Scientist: The target is dihydrofolate reductase type 1 from Tn4003, an enzyme of folate metabolism.

Target sequence: MTLSIIVAHDKQRVIGYQNQLPWHLPNDLKHIKQLTTGNTLVMARKTFNSIGKPLPNRRNVVLTNQASFHHEGVDVINSLDEIKELSGHVFIFGGQTLYEAMIDQVDDMYITVIDGKFQGDTFFPPYTFENWEVESSVEGQLDEKNTIPHTFLHLVRRKGK

Starting minibinder, 63 residues: DEKERQIREFAENIAEQAANLPKKDRSSFIFSRALMIAYLFDFNDEEFEKLRDYAEEYLKELE

The predicted pose of the binder on its target:
């Protein structure tokens, strides 16, 4: 099993405001699809409810302690420990509380850094490049639909960290 | 059909979320969320427009 975080955050690690992304960036949505298709997503129930349906062509896992929660096409887990029982490539898809719980557990992180400072009420936890090696860094292409500078980082945990 | 049902279910979800926002923010929320769903679920332009229009219709029923 490979356990990864996938997230987009701005220069101050904002990831959301009022249950929305503060930016509109189709390139990041395509990036998410490219990385996670054929693999597994783990998300909190609040994140799942904001989308409303499982993303196609991948396993959708929702972490919740609500015993009555169910949705066609969704696997439910009730504790963080159950994440380690999953197989294949597993992506932690948010929100803030799940990122906070998992950042010390994941093997690597796929981070889209949004070059801006947005108003936000949810944040990605702090991290340091002393613990994370940059495996790749790719500038996102700007165009008519993608007007905010952004960088796709792949960070791998440094040995012994 | 199945696609039509899927679009309407997304639209209901979007409208319910929009109803929790101040009125001045509702239309922009619907547009943004519909566009996000269209990219994530591979909707074409016509399906996106239906999704947005249905969400606006459902929102009026909630208001």
């Amino acid at each position: 099993m490979t356990l990864s975080i996938i997230v987009a955050h701005d220069k101050q690690r904002v990831i959301g405001y009022q249950n929305q992304l503060p930016w509109h960036l189709p390139n990041d949505l395509k990036h998410i699809k490219q990385l996670t298709t054929g693999n597994t997503l783990v998300m909190a129930r609040k994140t799942f409810n904001s989308i409303g349906k499982p993303l196609p062509n991948r396993r959708n896992v929702v972490l919740t302690n609500q015993a009555s929660f169910h949705h066609e096409g969704v696997d439910v887990i009730n504790s963080l420990d159950e994440i380690k029982e999953l197989s294949g490539h597993v992506f932690i898809f948010g929100g803030q509380t799940l990122y906070e719980a998992m950042i010390d557990q994941v093997d690597d992180m796929y981070i889209t850094v949004i070059d801006g400072k947005f108003q936000g009420d949810t944040f990605f936890p702090p991290y340091t490049f002393e613990n994370w090696e940059v495996e790749s860094s790719v500038e996102g292409q700007l165009d008519e639909k993608n007007t905010i500078p952004h960088t796709f980082l792949h960070l791998v945990r440094r040995k012994g960290k | 059909d199945e696609k039509e049902r899927q679009i309407r279910e997304f639209a209901e979800n979007i409208a319910e979320q929009a109803a929790n926002l101040p009125k001045k923010d509702r239309s922009s929320f619907i547009f943004s969320r519909a566009l996000m769903i269209a990219y994530l679920f591979d909707f074409n332009d016509e399906e996106f427009e239906k999704l947005r229009d249905y969400a606006e219709e459902y929102l009026k029923e909630l208001e």

Where does the binder sit?

Colleague: Across the target's helical residues P26, L29, K30, K33 and N49 to I51, and loop residues including Q18 to Q20, H24 and G52 to P56. All structures and binding outcomes here are computational estimates, not measurements. Each variant is compared with its parent, the best design so far.

Scientist: What does E9T/L35K do to the binder?

Colleague: It is far inferior by the score, with no reliable pose. In the parent, E9 on helix 1 forms a salt bridge with target K53, and L35 on helix 2 rests against target H24. Threonine cannot supply that charge, and lysine puts a charge at a packing position.

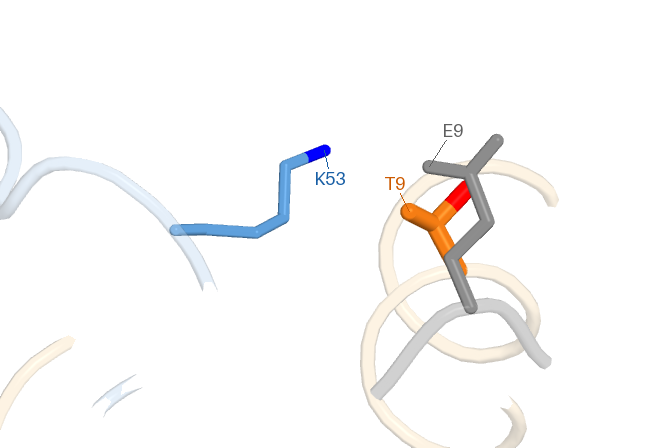
E9T beside target K53, with the old side chain gray, the new one orange and target residues blue. In every panel, a dashed line is a polar contact in that particular model; a bond that most other predictions lack is treated as absent in the text.

Scientist: And L40H/D42I?

Colleague: This variant scores far below the parent and cannot be placed confidently. L40, on helix 2, normally packs against target L29 and K33, while loop residue D42 pairs with that lysine's charge. Histidine makes the first position more polar, and isoleucine removes the acid.

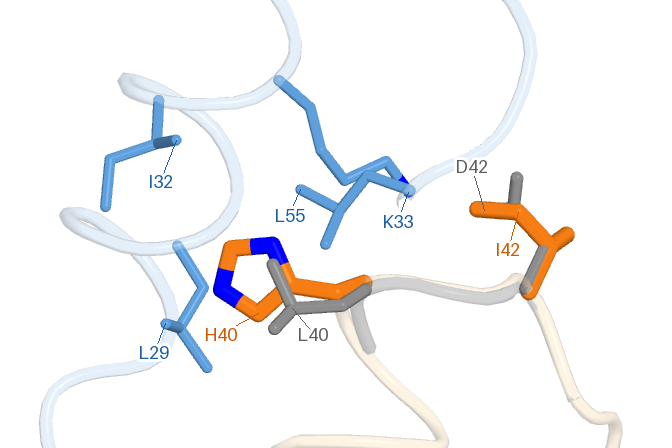
L40H/D42I laid onto the parent's pose, with target L29, I32, K33 and L55.

Scientist: How about N13F/Q17N, both on helix 1?

Colleague: It is inferior by the score. The parent's N13 and Q17 hydrogen-bond to the backbone of target N49 and S50, respectively. F13 instead lies against target S50, I51 and G52, and the shorter N17 only grazes N49. Binder Q6 and E9 also stop packing against target K53. New contacts elsewhere apparently do not compensate.

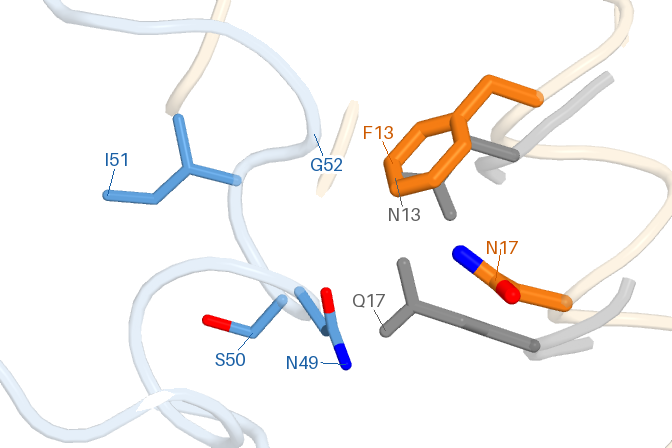
N13F/Q17N with target N49, S50, I51 and G52.

Scientist: What happens with Q6R/D42I?

Colleague: The score falls sharply, and the pose is uncertain. Q6, on helix 1, packs against target K53 in the parent, so arginine there may repel the lysine. Isoleucine again removes the salt bridge to target K33.

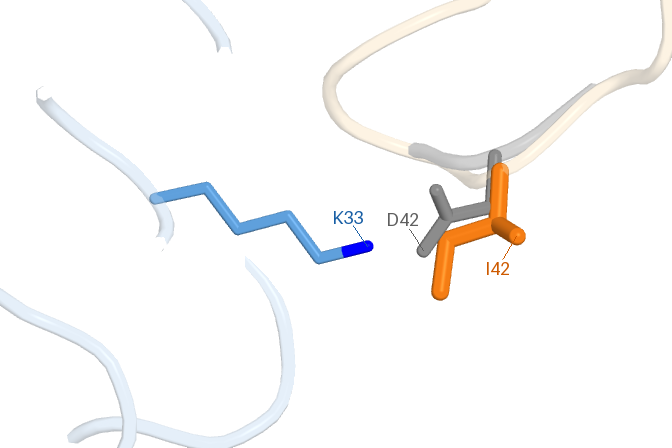
D42I beside target K33.

Scientist: What about S32D/L40A?

Colleague: Far inferior, without a dependable pose. The parent's S32, on helix 2, only brushes target Q20, so its contacts say little about aspartate. Alanine removes most of the side chain that meets target L29 and K33.

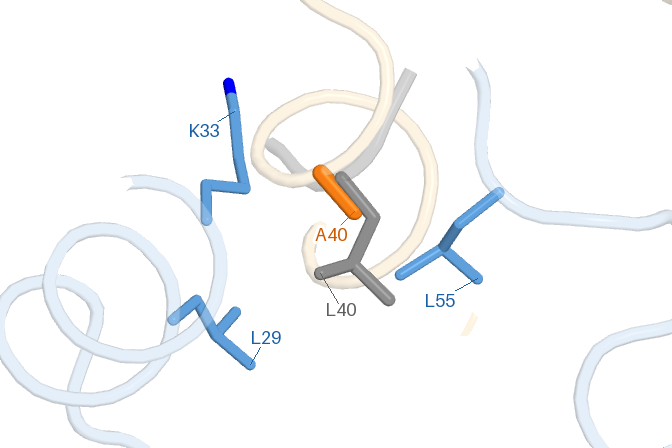
L40A laid onto the parent's pose, with target L29, K33 and L55.

Scientist: How does N13P/I37V fare?

Colleague: Much worse by the score, and no clear placement emerges. Proline cannot keep N13's hydrogen bond to target N49 and may disrupt helix 1. Valine shortens the helix 2 side chain that touches target I51.

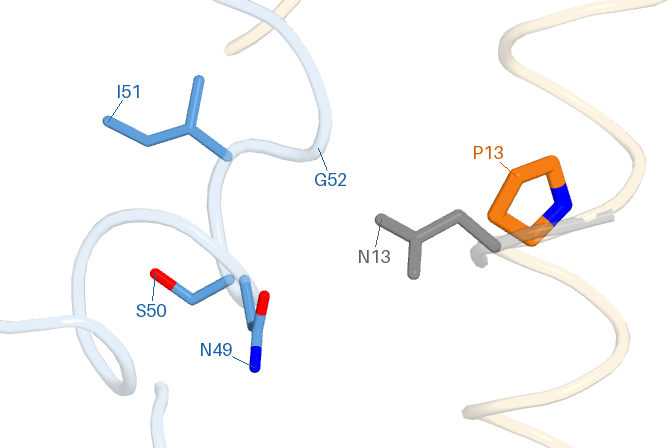
N13P with target N49, S50, I51 and G52.

Scientist: And N13Y/Y39F?

Colleague: It is inferior by a wide margin. Y13 keeps the hydrogen bond to target N49's backbone and adds packing against N49 and G52. On helix 2, F39 retains tyrosine's contacts with target L29 and K30 and its backbone hydrogen bond to K33, but trades packing on P26 for K33. Binder E9 and Q17 lose some packing too. These modest changes don't readily explain such a drop.

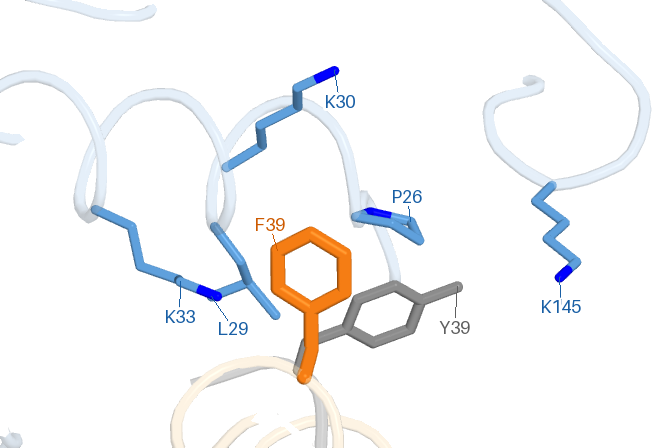
Y39F with target P26, L29, K30, K33 and K145.

Scientist: What does R33Y/L40V give?

Colleague: A far inferior score and no trustworthy pose. In the parent, R33 on helix 2 hydrogen-bonds to the backbone of target N19 and S50. A rigid ring may fit poorly there, and valine may fall short of target L29.

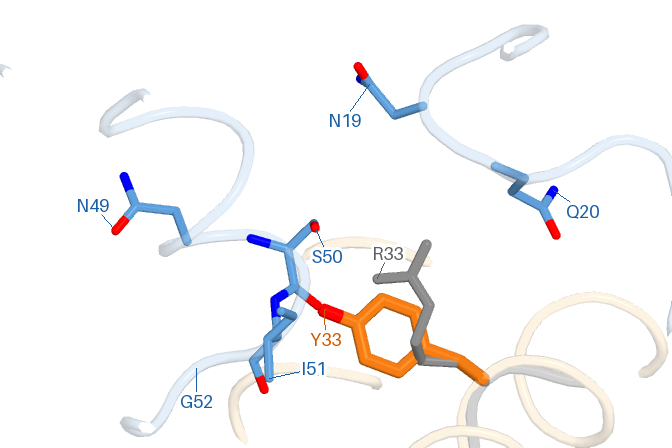
R33Y laid onto the parent's pose, with target N19, Q20 and N49 to G52.

Scientist: Suppose the mutations are Y39Q/L40I.

Colleague: The parent is far superior, and the variant's placement is unresolved. Glutamine replaces the ring lying against target P26, L29 and K30. Isoleucine is as hydrophobic as leucine but branches nearer the backbone, so shape may matter at position 40.

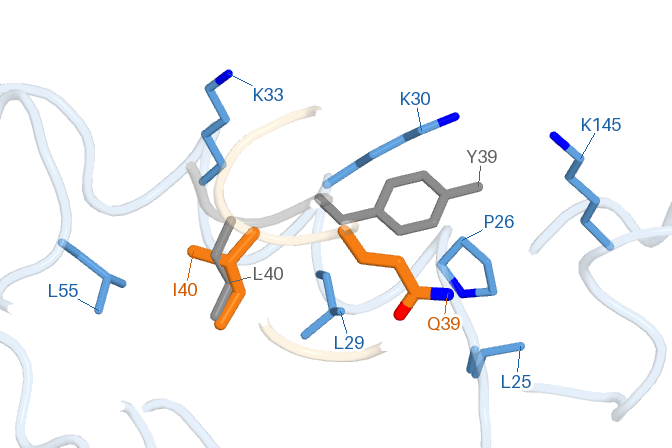
Y39Q/L40I with target L25, P26, L29, K30, K33, L55 and K145.

Scientist: And Q6S/L40S?

Colleague: That variant is heavily inferior and has no convincing pose. Small, polar serines probably cannot reproduce Q6's packing against target K53 or L40's against target L29 and K33.

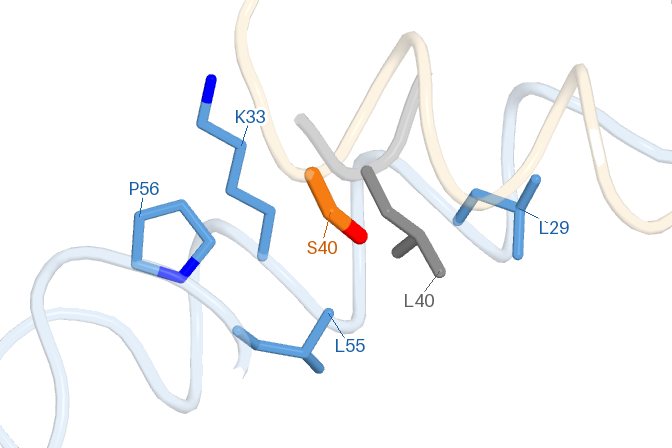
L40S with target L29, K33, L55 and P56.

Scientist: What about L35S/L40V?

Colleague: By the score it trails badly, with the binding mode undetermined. Both mutations trim leucines from helix 2, plausibly leaving gaps at target H24 and L29.

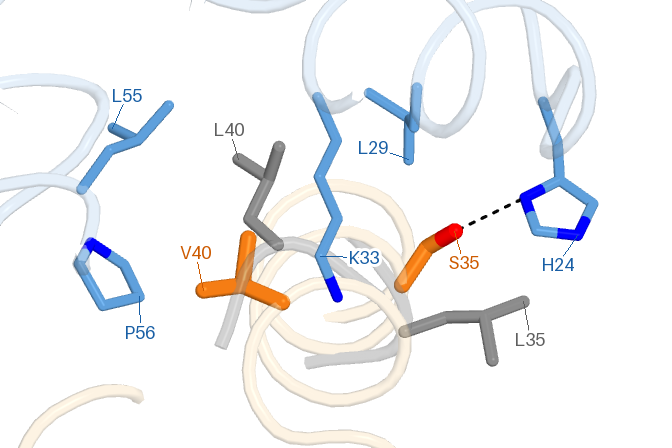
L35S/L40V with target H24, L29, K33, L55 and P56.

Scientist: How does L40Q/F41M compare?

Colleague: It is far inferior, and the prediction settles on no firm pose. The parent's F41, on helix 2, nestles against target I51 and K53 to P56. Flexible methionine may fill that space less well than a ring, while glutamine brings a polar group toward target L29.

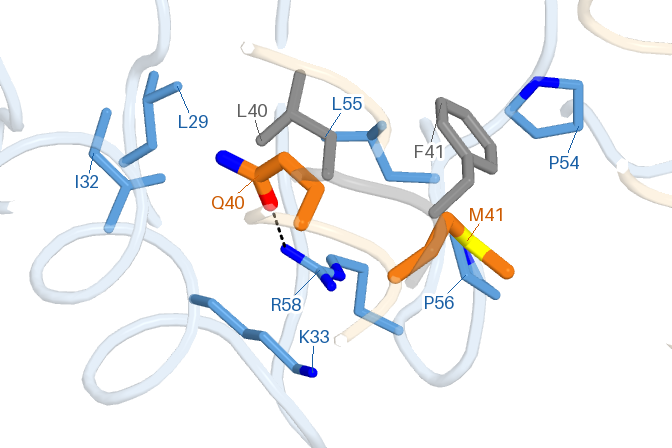
L40Q/F41M with target L29, I32, K33, P54, L55, P56 and R58.

Scientist: What does F31Y/Y39E do?

Colleague: It is far superior by the score and becomes the parent. E39 keeps tyrosine's packing against target P26, L29 and K30 and the backbone hydrogen bond to K33, and adds a salt bridge to that lysine. Position 31, on helix 2, has no consistent target contact before or after, and binder Q17 stops packing against target S50. The new charge pair is a plausible reason for the gain, but neither mutation appears alone.

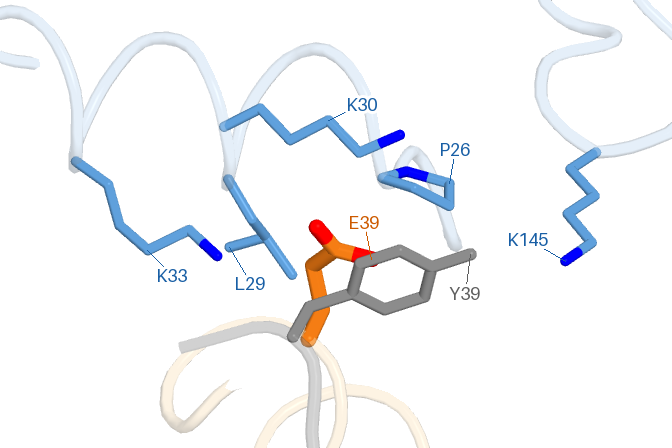
Y39E with target P26, L29, K30, K33 and K145.

Scientist: And Q17L/L40E?

Colleague: It scores far below the new parent. The pose shifts, and E40 leaves target L29 for K33, L55 and P56, forming a salt bridge with R58. L17 loses glutamine's hydrogen bond to target S50, and binder Q6 and E9 let go of target K53. Extra contacts at target H24 and I51 seem not to offset these losses.

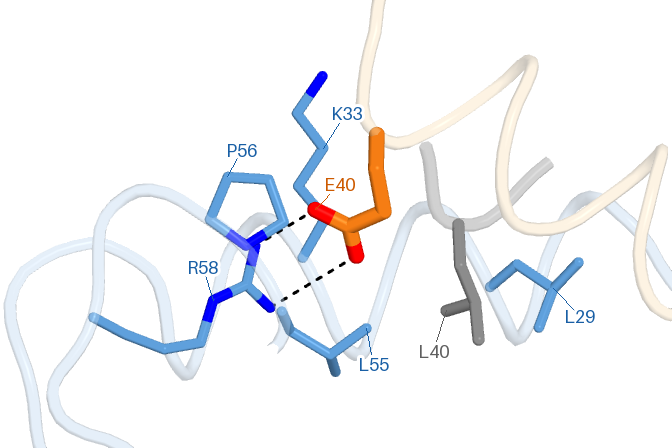
L40E with target L29, K33, L55, P56 and R58.

Scientist: How about E9D/R33L?

Colleague: The two are about level by the score, so the parent stays. D9 preserves the packing and salt bridge with target K53. L33 gives up arginine's hydrogen bonds and only skims target Q20 and S50, while binder N13 and Q17 gain contacts with S50. Some packing on target I51 and P26 goes. This suggests the arginine is dispensable.

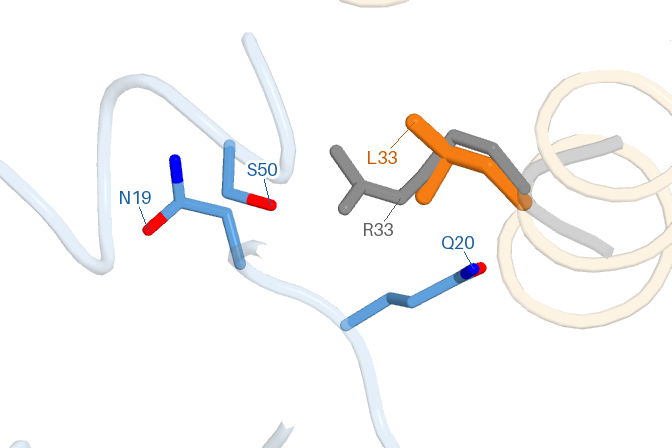
R33L with target N19, Q20 and S50.

Scientist: What happens with E9Q/F41V?

Colleague: The variant is markedly inferior, with no credible pose. Glutamine removes the charge facing target K53, and valine is probably too small to span target I51 and K53 to P56 as phenylalanine does.

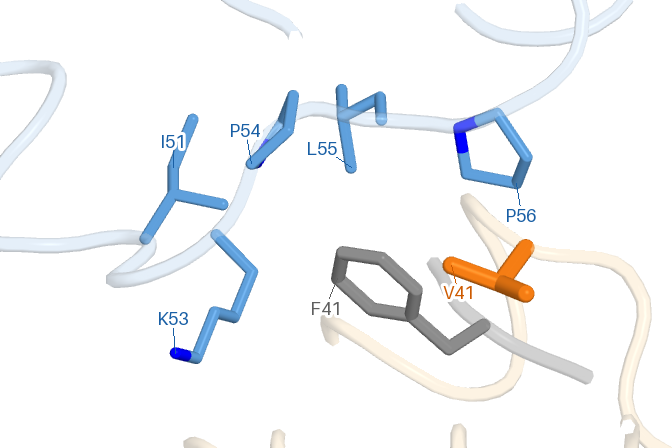
F41V with target I51, K53, P54, L55 and P56.

Scientist: And R33M/L35F?

Colleague: This one is superior by the score and is carried forward. M33 packs against target Q20, giving up arginine's contacts with N19 and S50. Where leucine met only target H24, F35 also reaches P26 and L29. Binder N13 and Q17 add hydrogen bonds to target S50. The ring's broader coverage may help, though the mutations cannot be credited separately.

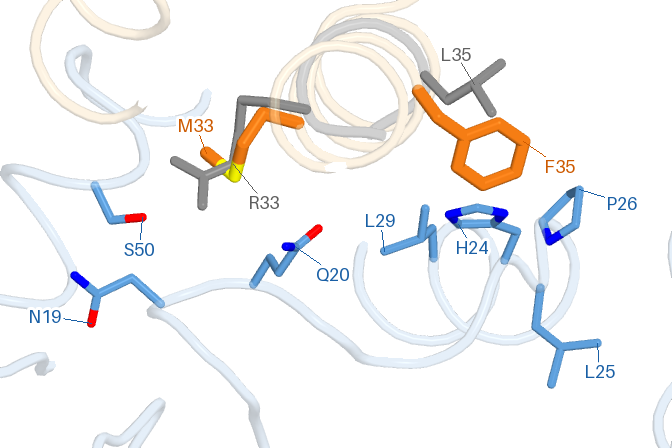
R33M/L35F with target N19, Q20, H24, L25, P26, L29 and S50.

Scientist: Which design is best overall?

Colleague: The one carrying F31Y/R33M/L35F/Y39E. It is far superior to the start by the score, and its interface is confidently predicted.

Its sequence: DEKERQIREFAENIAEQAANLPKKDRSSFIYSMAFMIAELFDFNDEEFEKLRDYAEEYLKELE

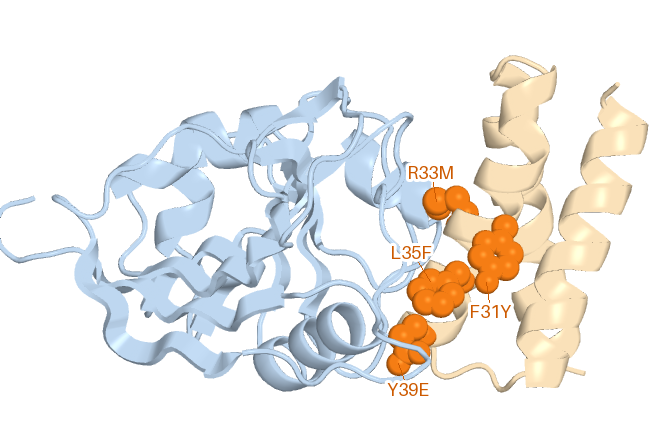
The final complex, with the target pale blue, the binder pale orange and side chains that differ from the start as orange spheres.

Scientist: So what does this target want from a binder?

Colleague: The predictions favor a hydrophobic face on helix 2: F35 against target H24, P26 and L29, M36 and L40 against L29, I37 against I51, and F41 against I51 and the loop beyond it. Acids flank that face, with binder E39 and D42 at target K33, and glutamate or aspartate at binder position 9 meeting target K53. On helix 1, polar N13 and Q17 hydrogen-bond to target N49 and S50. Binder position 33 tolerates methionine or leucine, and Y31 meets target H24 in the final model.

The predictions argue against replacing L40 or F41, making position 35 polar, removing the acids at 9 and 42, or losing helix 1's hydrogen bonds. Every variant changing L40 is far inferior, though each carries another mutation, so these preferences remain inferences.